# Reshaping a nanobody against an ArsR-type helix-turn-helix protein

## The starting design

The starting design is a 119-residue nanobody set against an HTH ArsR-type domain-containing protein from Nitrososphaera. All structures and effects described here are computed predictions, with no binding measurements behind them.

Target sequence: MKGTLDSITASSKWIEQTLSSKVRIRILVFLAANRGRAFSRYKISSATNVSAKEVSKHMKILVEAKLVKTVSGGVMLYSFDEGELALLFAEFLRRCVS

Starting nanobody: QVQLAETGGGLVQPGGARTLSCAASESISRMLVMGWYRQAPGKPRELVAEILHSGLTKYGDSLKGRFTISRDNAANTVNLQMNNLAPEDTALYYCNANENIFPDQGNYWGQGTQVTVSS

Residues are numbered sequentially along each chain, not by an antibody scheme.

The nanobody sits on the target's C-terminal helical stretch and the nearby patch around Ala32, Ala33 and Arg35. In CDR1, Arg30 forms a salt bridge with target Glu82. CDR2 hydrogen-bonds to target Glu91, while CDR3 lays Ile101 and Phe102 on nonpolar surface and gathers around target Arg94.

Each round alters the parent sequence, meaning the best design so far. Substitutions are always in the nanobody.

## Round 1: His53→Trp/Ser54→Arg

In CDR2, His53 rests on target Leu87, and both it and Ser54 hydrogen-bond to target Glu91. With tryptophan and arginine in their places, predicted binding is reduced.

No reliable pose emerges. Arginine could in principle pair with glutamate, but two larger neighbors may crowd the loop.

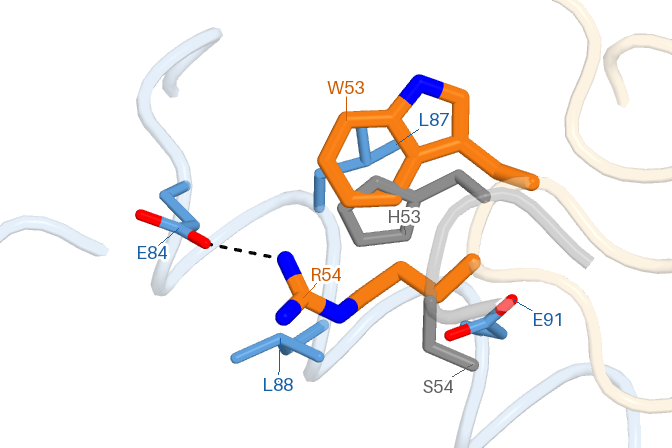
His53→Trp/Ser54→Arg near target Glu84, Leu87, Leu88 and Glu91, with old side chains gray, new ones orange and target residues blue. Only one of the repeated predictions is pictured each time, with dashes for its possible hydrogen bonds; the text follows the consensus of the predictions, so the two can differ.

## Round 2: Leu32→Ile/Ile101→Pro

Leu32 of CDR1 touches target Arg35 and Ala90, while Ile101 of CDR3 lies against target Ala32, Ala33, Ala90, Leu93 and Arg94. Predicted binding is essentially unchanged, so the parent sequence stays.

Ile32 keeps leucine's partners, and Pro101 keeps all but Ala33. Target Arg94 trades hydrogen bonds with nanobody Asn98 and Asn100 for one with the Pro101 backbone and a salt bridge with nanobody Glu50. Gains and losses probably cancel.

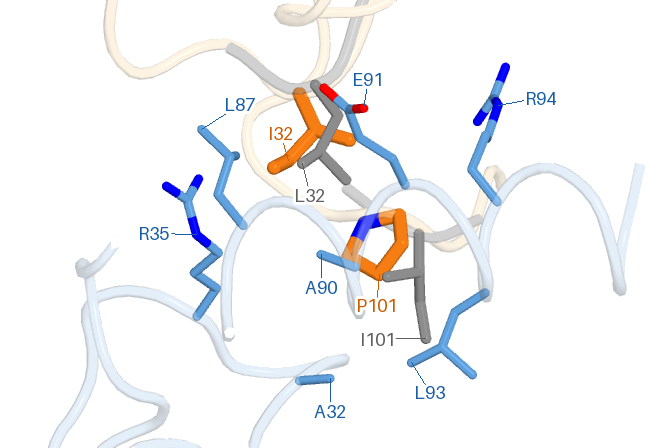
Leu32→Ile/Ile101→Pro with target Ala32, Arg35, Ala90, Leu93 and Arg94.

## Round 3: Pro103→Leu

Pro103 in CDR3 leans on target Arg94. Leucine here sharply reduces predicted binding.

The variant has no dependable placement. Proline restricts the backbone, so it may hold the preceding Ile101 and Phe102 in position in a way leucine cannot.

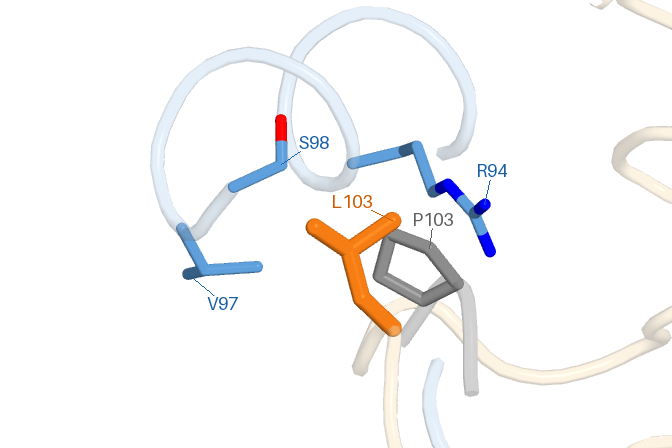
Pro103→Leu beside target Arg94, Val97 and Ser98.

## Round 4: Leu32→His

Histidine replaces the leucine that contacts target Arg35 and Ala90. Predicted binding is greatly reduced.

The complex cannot be modelled with confidence. A flat, polar ring is probably a poor match for the methyl group of Ala90 and the hydrocarbon portion of Arg35.

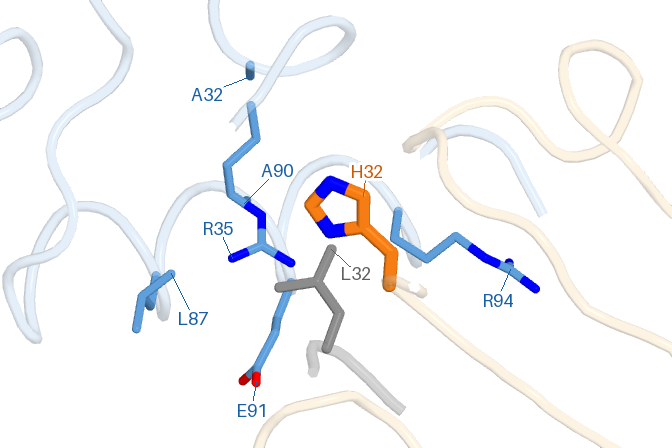
Leu32→His among target Ala32, Arg35, Ala90 and Arg94.

## Round 5: Arg30→Leu/Ser54→Asp

Besides its salt bridge, Arg30 makes a backbone hydrogen bond to target Arg35. Ser54 bonds to target Glu91 through both backbone and side chain. The pair of substitutions brings a large reduction in predicted binding.

The pose becomes uncertain. Leucine cannot form a salt bridge, and aspartate would put negative charge beside Glu91; either could be responsible.

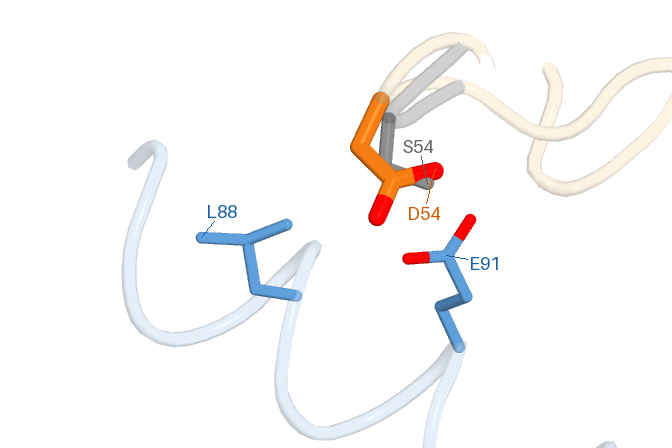
Ser54→Asp near target Leu88 and Glu91, with the variant superimposed on the parent's pose.

## Round 6: Phe102→Pro/Pro103→Gly

Phe102 covers target Ala33 and Val97, next to Pro103 on target Arg94. Predicted binding is much reduced.

No convincing arrangement is found. Removing the aromatic ring while placing flexible glycine at 103 could cost both nonpolar contact and loop shape.

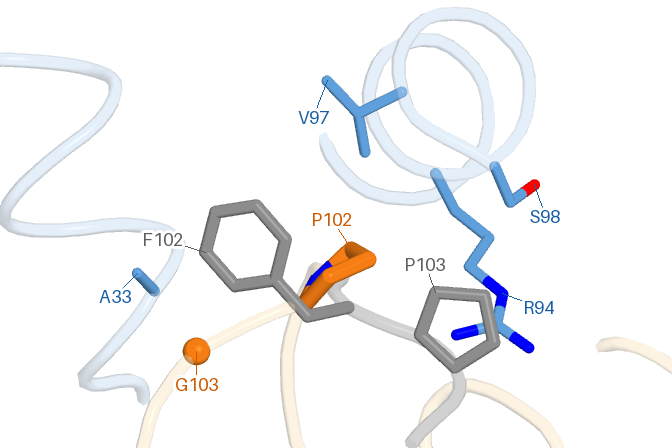
Phe102→Pro/Pro103→Gly with target Ala33, Arg94, Val97 and Ser98.

## Round 7: Leu32→Asp/Phe102→Tyr

Leu32, on target Arg35 and Ala90, gives way to an acid, and Phe102, on target Ala33 and Val97, gains a hydroxyl. Together they strongly reduce predicted binding.

Again the placement is unreliable. Both substitutions bring polar atoms into nonpolar contacts, where shedding water is costly, but their effects cannot be separated.

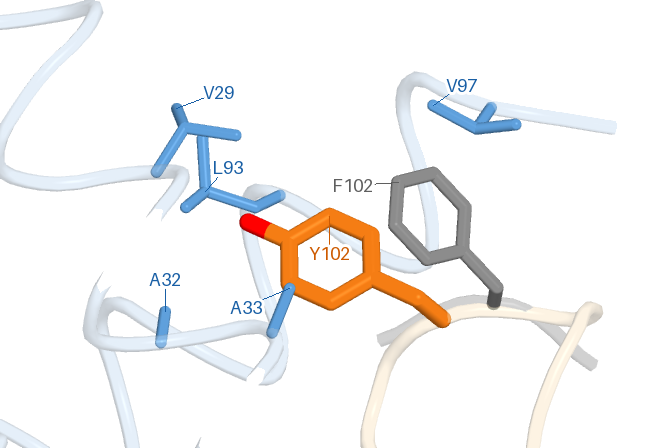
Phe102→Tyr near target Val29, Ala33, Leu93 and Val97.

## Round 8: Ser29→Arg

Ser29 in CDR1 only grazes target Leu87. Arginine improves predicted binding, and this variant becomes the parent sequence.

Arg29 forms a salt bridge with target Glu84, hydrogen-bonds to the backbone of target Glu82 and lies along Leu87. Nanobody His53 also picks up Glu84, while Leu32 leaves target Arg35. A long, positive side chain likely suits this acidic edge, reaching partners that serine cannot.

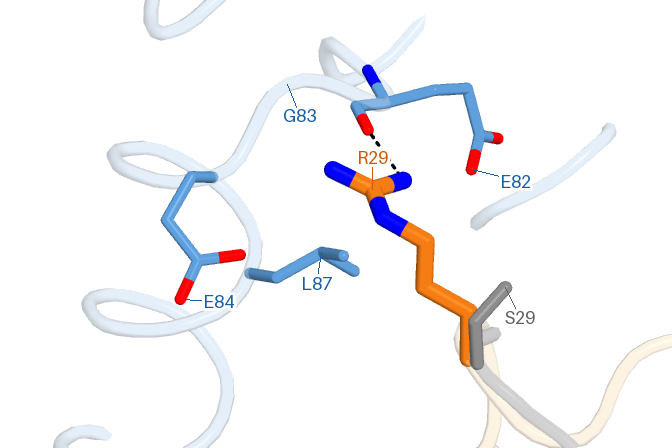
Ser29→Arg with target Glu82, Gly83, Glu84 and Leu87.

## Round 9: Leu32→Phe/Val33→Ile

Nanobody Leu32 now contacts target Ala90 and Arg94, and nanobody Val33 also meets Arg94. Enlarging both leaves predicted binding far below the parent's.

There is no trustworthy pose to inspect. Both residues remain hydrophobic, so bulk or shape is the likelier difficulty.

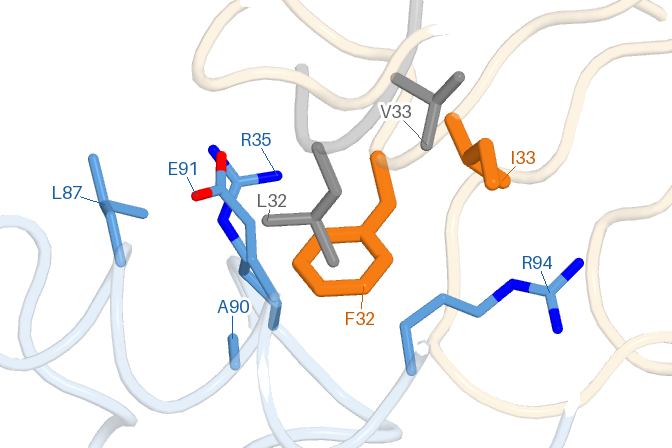
Leu32→Phe/Val33→Ile facing target Arg35, Ala90, Glu91 and Arg94.

## Round 10: Leu32→Met/Asn98→Leu

Leu32 sits against target Ala90 and Arg94, and nanobody Asn98 both touches and hydrogen-bonds to that arginine. Predicted binding is heavily reduced.

The binding mode is unresolved. Leucine lacks asparagine's hydrogen-bonding amide and methionine is more flexible than leucine, so either might unsettle the packing around Arg94.

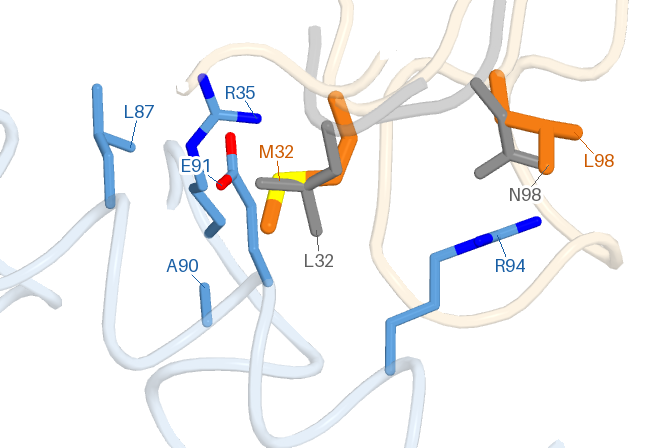
Leu32→Met/Asn98→Leu around target Ala90, Glu91 and Arg94.

## Round 11: His53→Tyr/Glu99→Arg

His53 contacts target Glu84, Leu87 and Leu88, with hydrogen bonds to Glu84 and, through its backbone, Glu91. Glu99 in CDR3 makes a backbone hydrogen bond to target Arg35. Predicted binding is improved, and both substitutions enter the parent sequence.

Tyr53 retains the leucines and the bond to Glu91. Arg99 keeps its backbone bond and adds a salt bridge with target Glu82, although it approaches the like charge of Arg35. Nanobody Arg29 lets go of Glu82 and Leu87, and Asn98 loses its hydrogen bond. The gain could come from the larger ring, the new salt bridge or both.

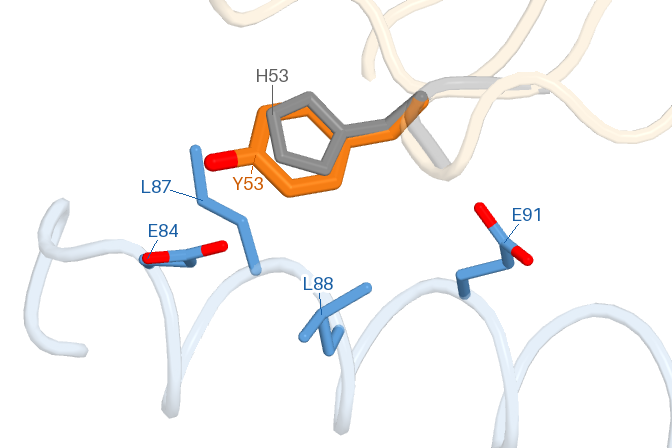
His53→Tyr against target Glu84, Leu87, Leu88 and Glu91.

## Round 12: Asn98→Tyr

Nanobody Asn98 still rests against target Arg94. A steep reduction in predicted binding follows its replacement by tyrosine.

Tyr98 touches Arg94, as Leu32 now does, but Asn100 loses its backbone hydrogen bond to that residue and Pro103 loses contact with it. The ring seems to disturb how the rest of CDR3 fits.

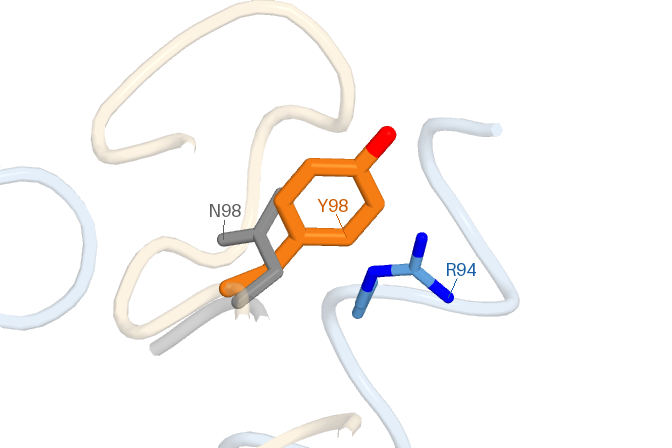
Asn98→Tyr next to target Arg94.

## Round 13: Tyr53→Arg/Arg99→Lys

Tyr53 covers target Leu87 and Leu88 and bonds to Glu91, while Arg99 links to target Arg35 and Glu82. This combination reduces predicted binding substantially.

Arg53 gains a salt bridge with target Glu84 and keeps Leu87, but gives up Leu88 and Glu91. Lys99 retains only the backbone bond to Arg35. The new charge pair apparently cannot repay these losses.

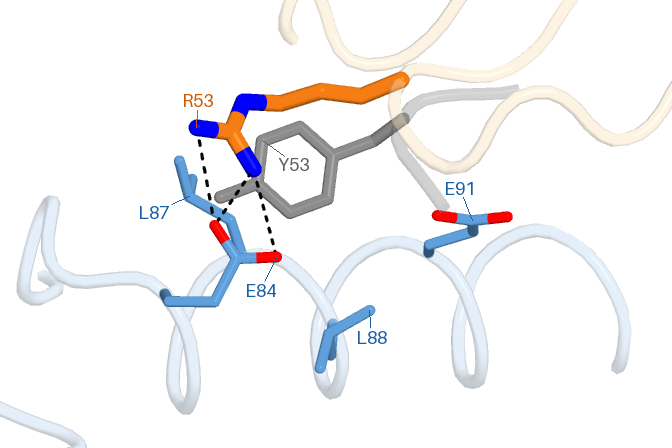
Tyr53→Arg with target Glu84, Leu87, Leu88 and Glu91.

## Round 14: Leu32→Val/Asn100→Gly

In this parent, Leu32 touches target Ala90, and the Asn100 backbone hydrogen-bonds to target Arg94. With both shortened, predicted binding is severely reduced.

Val32 actually reaches target Glu91 and Arg94 as well as Ala90, and nanobody Asn98 regains its hydrogen bond. Gly100, however, hardly meets Arg94, and Pro103 comes away from it. A looser CDR3 is plausible, though valine may share the blame.

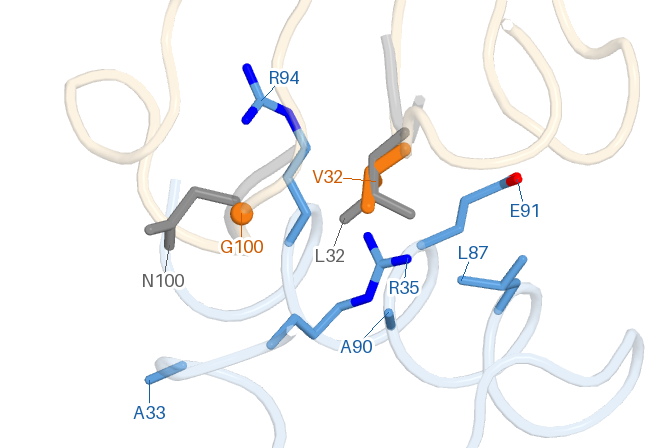
Leu32→Val/Asn100→Gly near target Ala33, Ala90, Glu91 and Arg94.

## Round 15: Ser54→Trp/Ile101→Thr

Ser54 hydrogen-bonds to target Glu91, and Ile101 occupies the nonpolar patch around target Ala32, Ala90 and Leu93. Predicted binding is very much reduced.

No credible pose results. Tryptophan replaces a small hydroxyl with a bulky ring, and threonine brings polarity to a hydrophobic site; either could disrupt the fit.

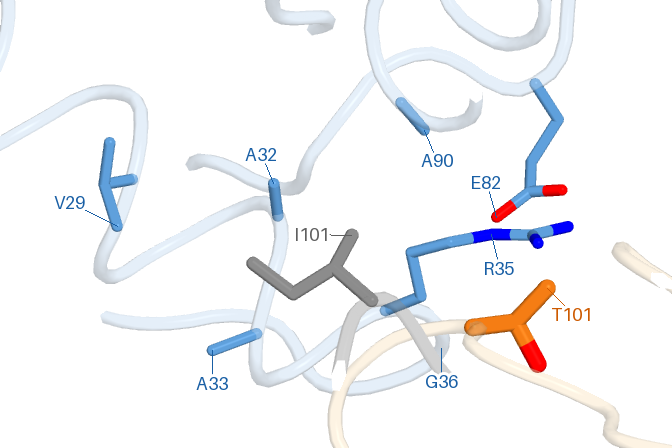
Ile101→Thr near target Val29, Ala32, Ala33 and Ala90, with the variant overlaid on the parent's pose.

## Round 16: Tyr53→Ile

Here only Tyr53 changes, the residue spanning target Leu87 and Leu88. Isoleucine reduces predicted binding by a wide margin.

Ile53 touches Leu87 and target Glu91 and preserves the backbone hydrogen bond, but misses Leu88. Hydrophobicity alone appears insufficient, and tyrosine's reach and flat shape probably matter.

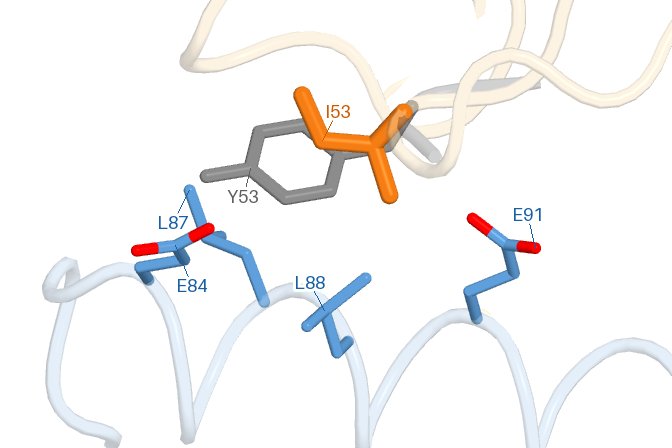
Tyr53→Ile beside target Glu84, Leu87, Leu88 and Glu91.

## Round 17: Leu52→Tyr/Leu56→Phe

In CDR2, Leu52 contacts target Glu91, while Leu56 just brushes Glu91 and Arg95. The two aromatic residues improve predicted binding and are carried forward.

Tyr52 lies against both Glu91 and Arg95, and Phe56 settles on Arg95, while Ile101 loses contact with target Arg94. Aromatic faces pair well with arginine's flat, charged group, which may explain the gain, though neither substitution is tested alone.

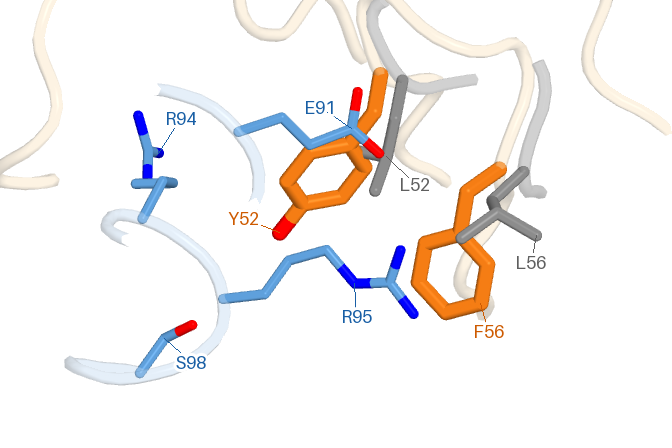
Leu52→Tyr/Leu56→Phe with target Glu91, Arg94, Arg95 and Ser98.

## Round 18: Arg99→His

Arg99 now makes its backbone hydrogen bond to target Arg35, close to that residue's positive charge, without the earlier salt bridge. Histidine leaves predicted binding about level, and the parent sequence is retained.

His99 keeps the backbone bond. In this setting arginine's charge seems dispensable.

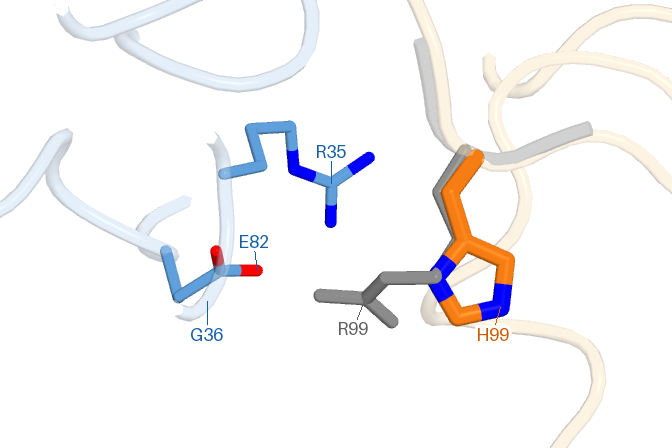
Arg99→His near target Arg35, Gly36 and Glu82.

## The final design

The best design comes from round 17 and carries Ser29→Arg/Leu52→Tyr/His53→Tyr/Leu56→Phe/Glu99→Arg. Its predicted binding is greatly improved over the start, and its interface is modelled with confidence.

Final nanobody: QVQLAETGGGLVQPGGARTLSCAASESIRRMLVMGWYRQAPGKPRELVAEIYYSGFTKYGDSLKGRFTISRDNAANTVNLQMNNLAPEDTALYYCNANRNIFPDQGNYWGQGTQVTVSS

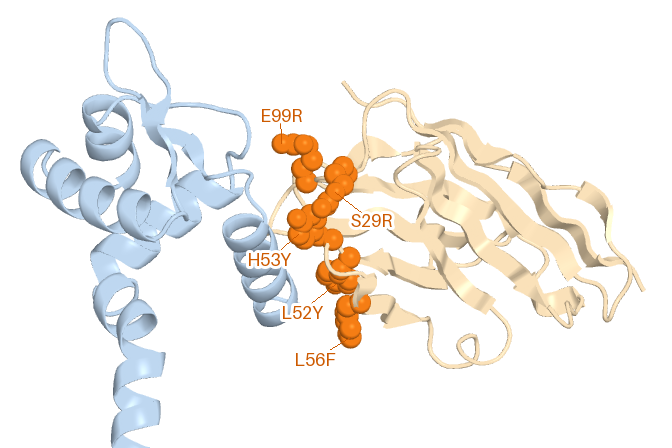
The whole final complex, with the target pale blue, the nanobody pale orange and side chains that differ from the start as orange spheres.

## What this target wants from a binder

The predictions favor aromatic CDR2 side chains along the target's C-terminal helical stretch: tyrosine at 53 over Leu87 and Leu88, and the Tyr52 and Phe56 pair on Arg95. Between them, small, polar Ser54 hydrogen-bonds to target Glu91. Every variant replacing it does worse, though always alongside another substitution.

In CDR3, they favor nonpolar residues at 101 and 102 against target Ala32, Ala33, Ala90, Leu93 and Val97, with Asn100 and Pro103 holding target Arg94. Position 99 bonds to target Arg35 through its backbone and accepts arginine or histidine.

In CDR1, leucine or possibly isoleucine suits position 32, against target Ala90. Arginine at 29 helps near the target's acidic Glu82 and Glu84, although its contacts do not persist in the final model, where nanobody Arg30 meets Glu82 and Leu87.

The clearest choices to avoid, each reducing predicted binding on its own, are histidine at nanobody position 32, isoleucine at 53, tyrosine at 98 and leucine at 103. Overall, the predictions favor preserving the nonpolar center and the shape of CDR3 while extending contact at the edges.